# Antibody mutations at a helix and terminal loop of Hfq

A tyrosine projects from a short helix of Hfq, a bacterial RNA-binding protein, amid polar and charged neighbors. This helix and the nearby C-terminal loop form the site addressed here by an antibody Fv. All structures and binding outcomes are computed from models, and none is measured.

Target sequence: MAAVNIQDNVLQYLKSEREIIKIFLMKGFQIQGTVIDFDTFVILLESEGKKQLIYKHAISTIQLPDNFNLTA

Starting design: VH: QVQLQQPGAELVKPGTSMKLSCKASGYTFTDYLMHWVKQRPGQGLEWIGMIDPEDDTIKYNENFKSKATLTVDKSSSTAYMQFSSLTSEDSAVYYCVRGRLSDSSRSIGFMYWGQGTTLTVSS VL: DIVLTQSPASLAVSLGQRATISCRASESVDDKYGSSLHWYQQKPGQPPKLLIFRVLLLKSGIPVRFSGSGSRTDFTLTINPVEADDVATYYCHQDYKSPATFGSGTKLEIK

The predicted pose of the binder on its target:
Amino acid sequence: MAAVNIQDNVLQYLKSEREIIKIFLMKGFQIQGTVIDFDTFVILLESEGKKQLIYKHAISTIQLPDNFNLTA
Amino acid sequence: QVQLQQPGAELVKPGTSMKLSCKASGYTFTDYLMHWVKQRPGQGLEWIGMIDPEDDTIKYNENFKSKATLTVDKSSSTAYMQFSSLTSEDSAVYYCVRGRLSDSSRSIGFMYWGQGTTLTVSS
Amino acid sequence: DIVLTQSPASLAVSLGQRATISCRASESVDDKYGSSLHWYQQKPGQPPKLLIFRVLLLKSGIPVRFSGSGSRTDFTLTINPVEADDVATYYCHQDYKSPATFGSGTKLEIK
């Protein structure tokens, strides 16, 4: 069974490019910011000059930048 | 916008030394590795080496270790490659390339290239 | 050094058809997250342009008719359908081991 590489590679790209993204949390809350770092369980996001540690299990959707394409 | 600005062309005589520049803008210069790539006319691409602008850590391709010296100037966000004793074999296009984050363990490829400097070594 | 062997060295493809370019590495370029192998397009007088990174991820702005596949030592770039704008030289690239290396290139033409 191959490791799931899509999530990690997308987050690495977002961190590298400092792209502004919108994260939808469970129950409909949302936050917009740039990915500073991440690991298996969390994303460190900078939003309006403040850093927030967001647990991945609290995320329903990450809205990726316009024109982002994946082919796998 | 990430930009890497290089002079378009340089003409030099054999046996001289030359310092090529690459001025970076649109990002935090010290956060990303800087690479240099050689391409001779009608030929493929050769990786020369890379430098981490944060701490001046350098890796060279062994084929270029005696030919090229990589440096950076943090205050001007500029990377340099200096040649020792140029020969006609050094005539090529030289690209600077922004690499991965210096604190990342994995590459996402070479996304940003300078336009290249065409170096001609001719007597 | 990891040698990347591309085949064919050149090919001519009719508009609307499929082009397939192979890249074979002399040793594995896999890490624990996939393969550190990338594809570039280069047109005369221009720097290489990243098409696909880490085998199968399409760089933003690149048309979806470009795709990549493979693992370990065997990799493929596919262009389907081929359009006139695709006339260029294509390179594979590994940066798993130092020194980073590029394939010898594949020139695509329209017949």

Numbering is sequential along each chain. Initially, CDR-H3 lies along the target helix around Q12, Y13, K15 and S16, while CDR-L2 reaches target N9 and loop residues N69 to T71. Each round is compared with the working design, the best so far.

## Round 1: heavy-chain D31E/light-chain L57G

Heavy-chain D31E/light-chain L57G is predicted to be tolerated, and the working design stays unchanged. In CDR-H1, the longer glutamate preserves the salt bridge to target R18. In CDR-L2, glycine gives up leucine's packing on target N9 and L70 and only grazes N69 and L70, suggesting that the leucine contributes little.

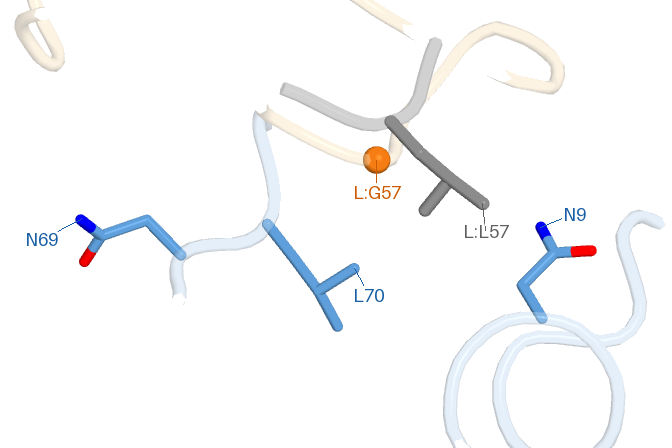
Light-chain L57G near target N9, N69 and L70, with the old side chain gray, the new one orange and target residues blue. The close-ups each come from a single predicted structure, whose polar contacts are dashed; some don't hold up in repeat predictions, and the text doesn't count them.

## Round 2: heavy-chain Y32N

Heavy-chain Y32N is expected to hurt and is dropped. This CDR-H1 tyrosine hydrogen-bonds to the backbone of target S16, near the end of the helix. The variant cannot be placed reliably, but asparagine plausibly lacks the bulk to fill the ring's space.

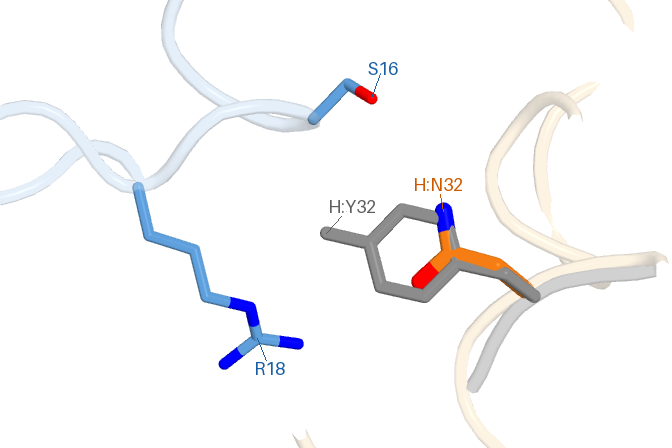
Heavy-chain Y32N beside target S16 and R18.

## Round 3: light-chain G34Y/L56S

With light-chain G34Y/L56S, predicted affinity decreases, so neither mutation is kept. G34 in CDR-L1 has no persistent target contact, and L56 in CDR-L2 hydrogen-bonds through its backbone to target T71. Serine could in principle keep that bond. With no dependable model of the variant, the contacts leave the loss unexplained.

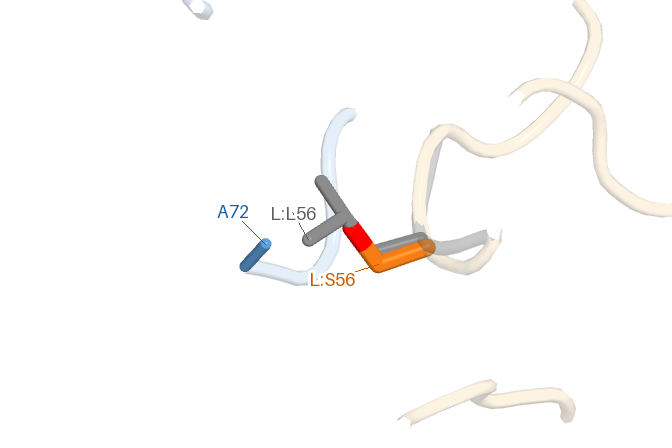
Light-chain L56S, overlaid on the earlier design's pose, near target A72.

## Round 4: heavy-chain Y32H

Heavy-chain Y32H is about level by the score, and tyrosine stays. Histidine loses the hydrogen bond and only brushes target S16, while heavy-chain Y112 stops packing on target E17. Since histidine is accepted where asparagine is not, an aromatic ring may matter more here than the bond.

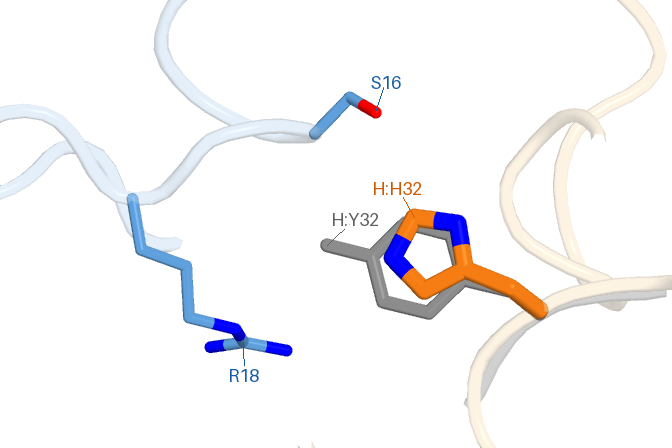
Heavy-chain Y32H beside target S16 and R18.

## Round 5: heavy-chain D103E/light-chain S60T

Predicted affinity is essentially unchanged by heavy-chain D103E/light-chain S60T, which is not adopted. In CDR-H3, glutamate retains the charge but loses aspartate's salt bridge to target K15. In CDR-L2, serine lies loosely near target Y13 and D66 to F68, whereas threonine hydrogen-bonds to Y13. The loss and gain may cancel, or both may be minor.

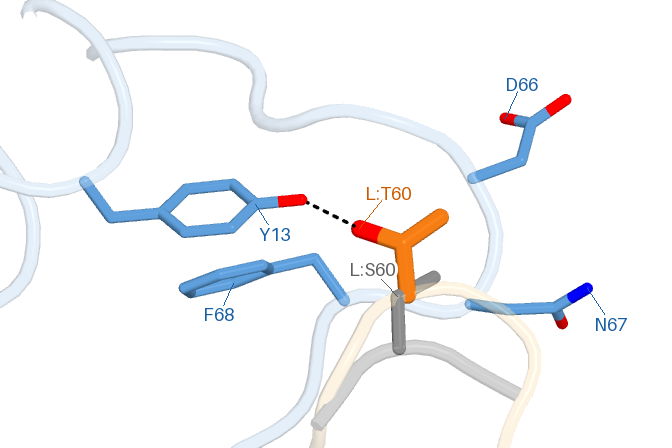
Light-chain S60T with target Y13, D66, N67 and F68.

## Round 6: light-chain F53Y

Light-chain F53Y is predicted to be damaging and is discarded. This framework phenylalanine, just before CDR-L2, packs against target Y13. The variant's placement is uncertain, but the only addition is a hydroxyl, which may crowd the contact or be buried without a partner.

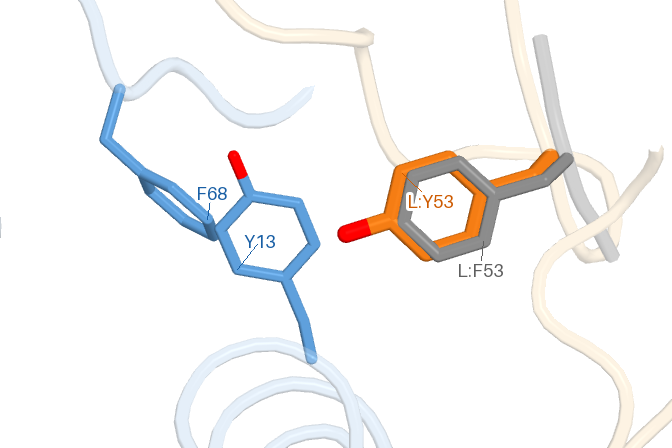
Light-chain F53Y near target Y13 and F68.

## Round 7: heavy-chain R98W/L101Y

Heavy-chain R98W/L101Y is inferior by the score, leaving the working design as it is. In CDR-H3, R98 forms a salt bridge with target E17, and L101 rests on target K15 and S16. No reliable pose emerges. Tryptophan cannot supply the charge and tyrosine may be too bulky, but their effects cannot be separated.

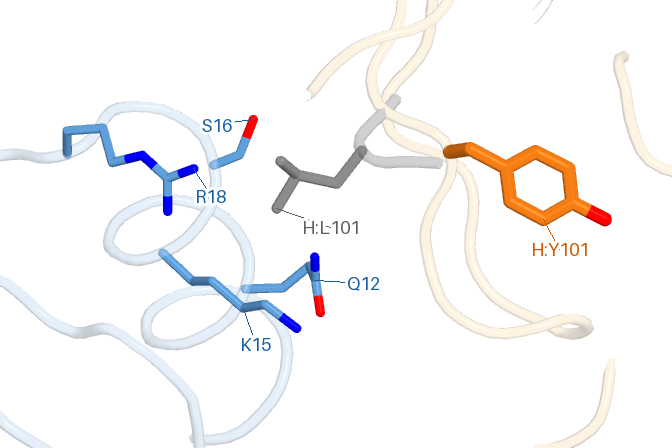
Heavy-chain L101Y, overlaid on the earlier design's pose, near target Q12, K15, S16 and R18.

## Round 8: heavy-chain R106I/light-chain L57F

Heavy-chain R106I/light-chain L57F is predicted to be advantageous and becomes the working design. In CDR-H3, isoleucine forfeits arginine's salt bridge to target D8 but packs on D8 and Q12. Light-chain F57 keeps leucine's contacts with target N9 and L70 and also reaches V4 and F68, a greasy patch suited to an aromatic ring.

The added packing may outweigh both the lost salt bridge and a new, presumably repulsive approach of heavy-chain D103 to target D37. Neither mutation can be credited alone.

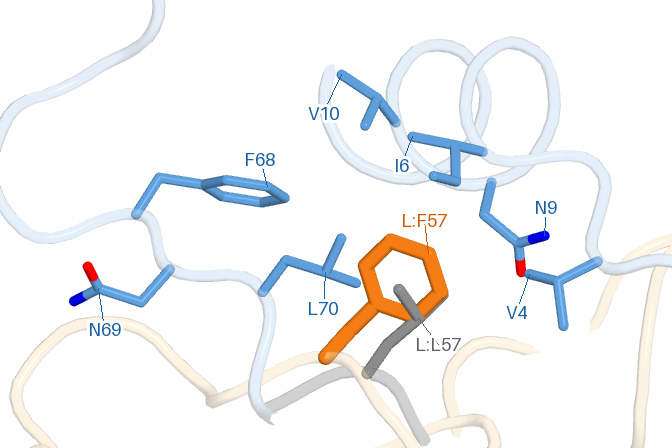
Light-chain L57F among target V4, N9, F68 and L70.

## Round 9: heavy-chain D31E/L101V

Predicted affinity decreases with heavy-chain D31E/L101V, and the pair is set aside. Glutamate again bridges to target R18, valine still packs on target K15 and S16, and light-chain Y33 gains contact with target N5. These contacts do not explain the decline. Because D31E was part of a tolerated pair earlier, the shorter, β-branched valine is the likelier cause.

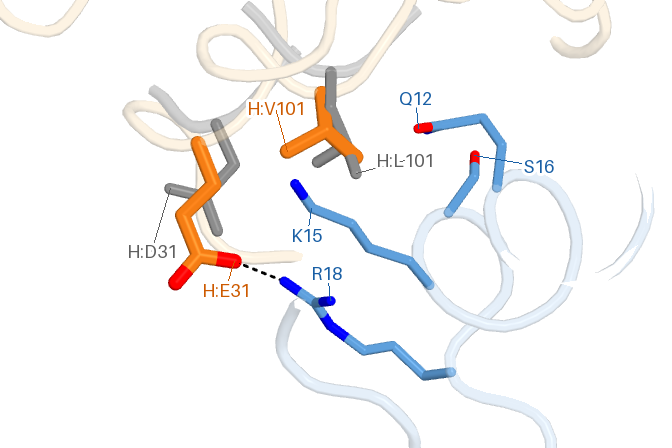
Heavy-chain D31E/L101V with target Q12, K15, S16 and R18.

## Round 10: light-chain L58Q

Light-chain L58Q is expected neither to help nor to hurt, so leucine remains. Both residues pack on target N69 and T71 and share a backbone-to-backbone hydrogen bond with N69, to which glutamine adds a side-chain bond. Elsewhere, light-chain F53, F57 and G61 gain contacts with target F68, I6 and N67, respectively. These additions bring no clear benefit, perhaps because this CDR-L2 position works mainly through its backbone.

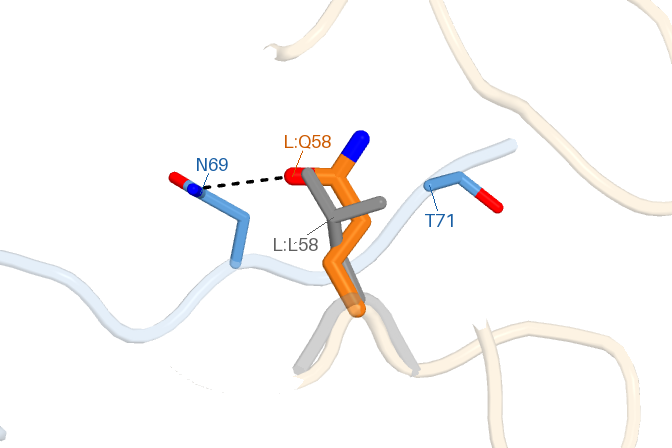
Light-chain L58Q beside target N69 and T71.

## Round 11: heavy-chain D31S/light-chain V55I

Heavy-chain D31S/light-chain V55I is predicted to be tolerated but is not carried forward. Serine abandons the salt bridge to target R18, while isoleucine, like valine, only skims target T71 from CDR-L2. The bridge therefore seems dispensable, as ion pairs competing with water often are.

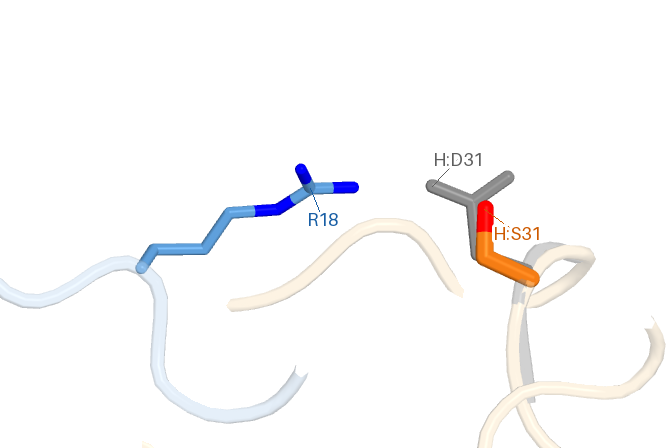
Heavy-chain D31S near target R18.

## Round 12: heavy-chain S104I

Heavy-chain S104I increases predicted affinity and joins the working design. In CDR-H3, serine's hydrogen bond to target Q12 gives way to isoleucine packing across Q12, K15 and S16. These residues are polar, but their carbon atoms offer a surface that a hydrophobic side chain can cover, which probably underlies the gain.

The surroundings adjust too. Heavy-chain Y32 packs on target S16, and the backbones of heavy-chain L101 and D103 hydrogen-bond to target S16 and K15, respectively. Heavy-chain I106 releases target D8, and heavy-chain Y112 releases target E17.

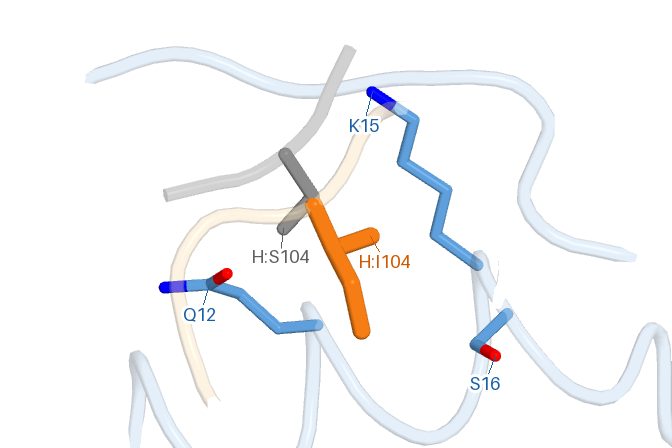
Heavy-chain S104I against target Q12, K15 and S16.

## Round 13: heavy-chain D103A/I104V

Heavy-chain D103A/I104V is expected to hurt and is not retained. Alanine loses both the salt bridge and the backbone hydrogen bond to target K15. Valine meets the same target residues as isoleucine with less bulk, and heavy-chain I106 loses its backbone bond to target Q12. Since the salt bridge disappeared without net cost in round 5, a general loosening of the loop seems a better explanation than that bridge alone.

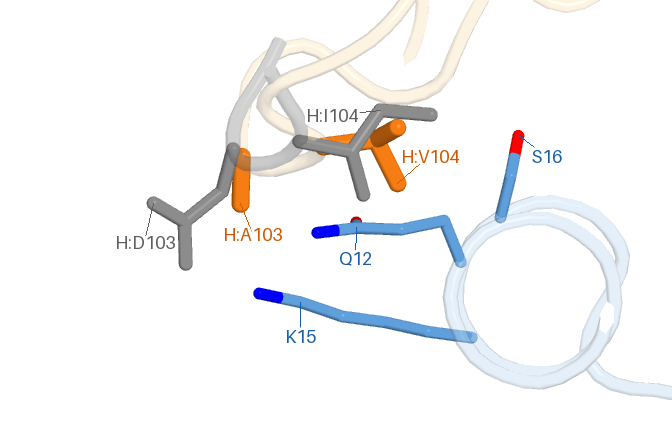
Heavy-chain D103A/I104V with target Q12, K15 and S16.

## Round 14: light-chain F53L/V55A

Light-chain F53L/V55A is superior by the score, and both mutations enter the working design. Leucine keeps phenylalanine's packing on target Y13 but not F68, and alanine gives up valine's glancing contact with target T71.

CDR-L2 resettles. Light-chain R54 packs on target N9, light-chain L58 shifts its packing from target N69 and T71 to N67, and light-chain S60 exchanges a hydrogen bond to the target D66 backbone for one to E19. Smaller side chains may let the loop seat better, consistent with the F53Y result, though neither mutation is tested alone.

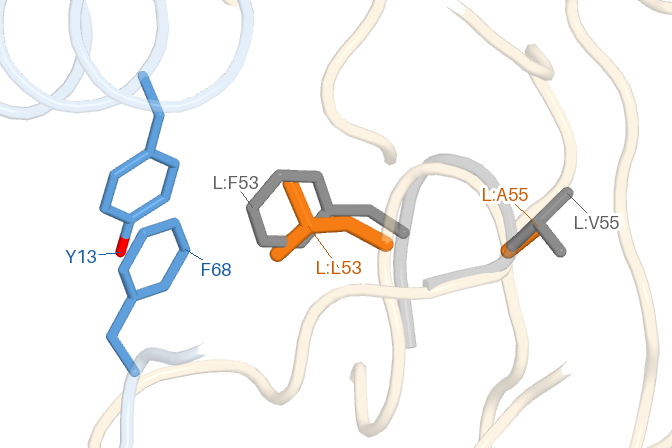
Light-chain F53L/V55A near target Y13 and F68.

## Round 15: heavy-chain L101I/light-chain F57H

Predicted affinity decreases sharply with heavy-chain L101I/light-chain F57H, so the pair is dropped. The variant has no trustworthy pose. Isoleucine's β-branch may disturb the fit on target K15 and S16, as suspected for valine. Histidine puts a polar ring where phenylalanine meets target N9, F68 and L70, which could cost more than leaving the space empty, as glycine did. Either mutation could be responsible.

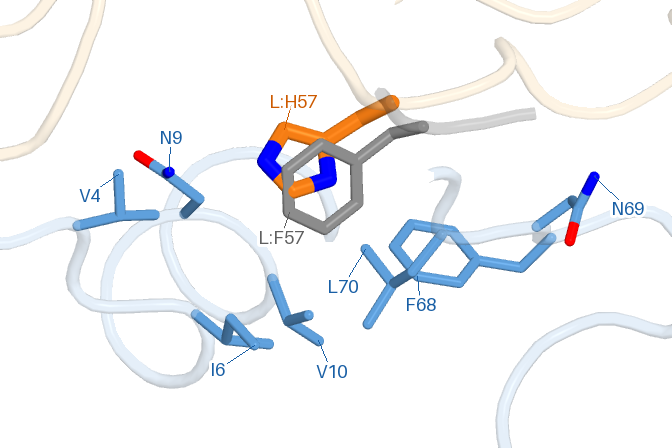
Light-chain F57H among target V4, N9, F68 and L70.

## Round 16: heavy-chain I106F

Heavy-chain I106F is predicted to be severely damaging, and isoleucine stays. It packs on target N9 and Q12, with its backbone hydrogen-bonded to Q12. The variant's position is unresolved, but a broad, rigid ring may not fit a space that accepts compact isoleucine or flexible arginine.

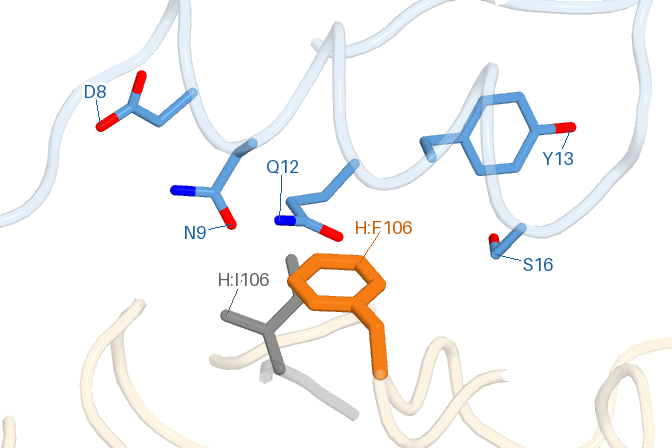
Heavy-chain I106F near target D8, N9, Q12 and Y13.

## Round 17: heavy-chain R98Y/D103Y

Heavy-chain R98Y/D103Y is far inferior by the score and is discarded. It removes the charges that pair with target E17 and K15 and introduces bulky rings into CDR-H3. Lost charge pairing and crowding are both plausible causes, but the model is too uncertain to distinguish them.

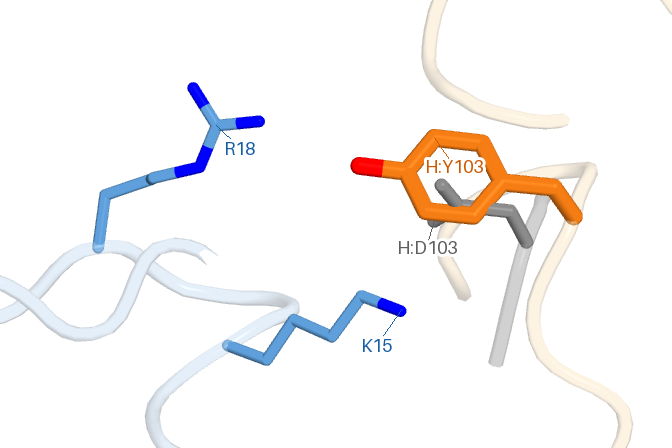
Heavy-chain D103Y, overlaid on the earlier design's pose, near target K15 and R18.

## Round 18: heavy-chain R100S/light-chain S60E

Heavy-chain R100S/light-chain S60E is expected to hurt greatly and is not adopted. R100 in CDR-H3 only grazes target S16, whereas light-chain S60 hydrogen-bonds to target E19. Glutamate would bring a negative charge close to target E19 and D66, a problem threonine did not pose. This remains an inference, since the variant cannot be placed confidently and R100 might also support its own loop.

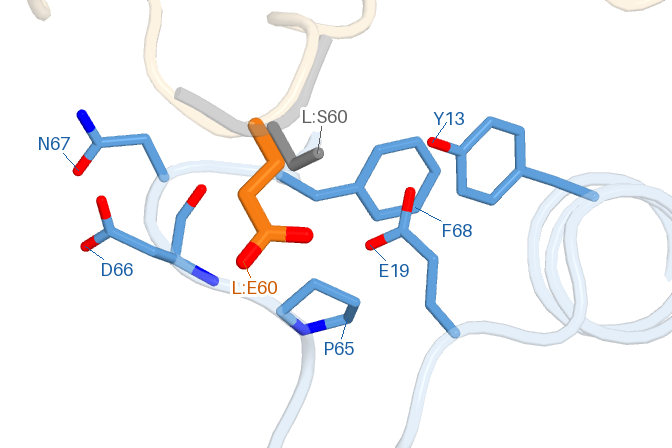
Light-chain S60E, overlaid on the earlier design's pose, near target Y13, E19 and D66.

## The resulting design

The best design is the one from round 14, carrying heavy-chain S104I/R106I and light-chain F53L/V55A/L57F. It is far superior to the start by the score, and its modeled interface is moderately confident.

Final design: VH: QVQLQQPGAELVKPGTSMKLSCKASGYTFTDYLMHWVKQRPGQGLEWIGMIDPEDDTIKYNENFKSKATLTVDKSSSTAYMQFSSLTSEDSAVYYCVRGRLSDISISIGFMYWGQGTTLTVSS VL: DIVLTQSPASLAVSLGQRATISCRASESVDDKYGSSLHWYQQKPGQPPKLLILRALFLKSGIPVRFSGSGSRTDFTLTINPVEADDVATYYCHQDYKSPATFGSGTKLEIK

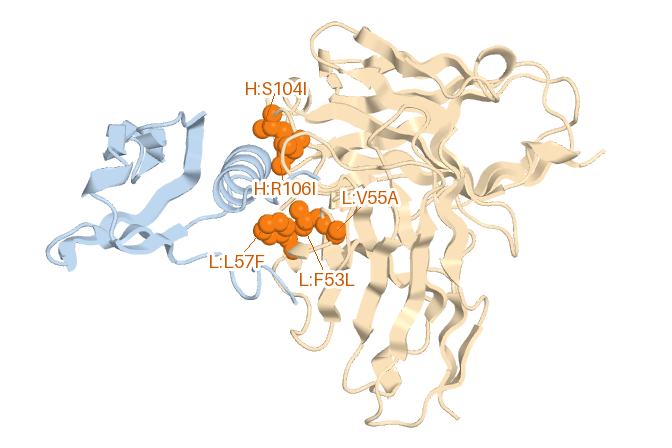
The whole final complex, with the target pale blue, the binder pale orange and side chains that differ from the start as orange spheres.

## What this target wants from a binder

Along the target helix, the predictions favor aliphatic packing from CDR-H3: heavy-chain L101 on target K15 and S16, heavy-chain I104 on target Q12, K15 and S16, and heavy-chain I106 on target N9 and Q12. Only I104 shows its benefit in isolation. Heavy-chain I108 and M111, never varied, cover target Y13 and E17. Heavy-chain position 32 appears to need an aromatic ring. The charges of heavy-chain R98 and D103, paired with target E17 and K15, are prudent to keep, although neither is tested alone. The salt bridges to target D8 and R18 appear expendable.

On the light chain, the favored combination has leucine at 53 against target Y13, alanine at 55, phenylalanine at 57 against target F68 and L70, and a small, neutral hydroxyl side chain at 60. Backbone hydrogen bonds from light-chain L56, L58 and the following framework hold the target's C-terminal loop.

The predictions disfavor heavy-chain Y32N, heavy-chain I106F and light-chain F53Y individually. Evidence from paired mutations also argues, less firmly, against replacing heavy-chain L101, putting aromatics at heavy-chain 98 or 103, placing a polar ring at light-chain 57, or introducing an acid at light-chain 60.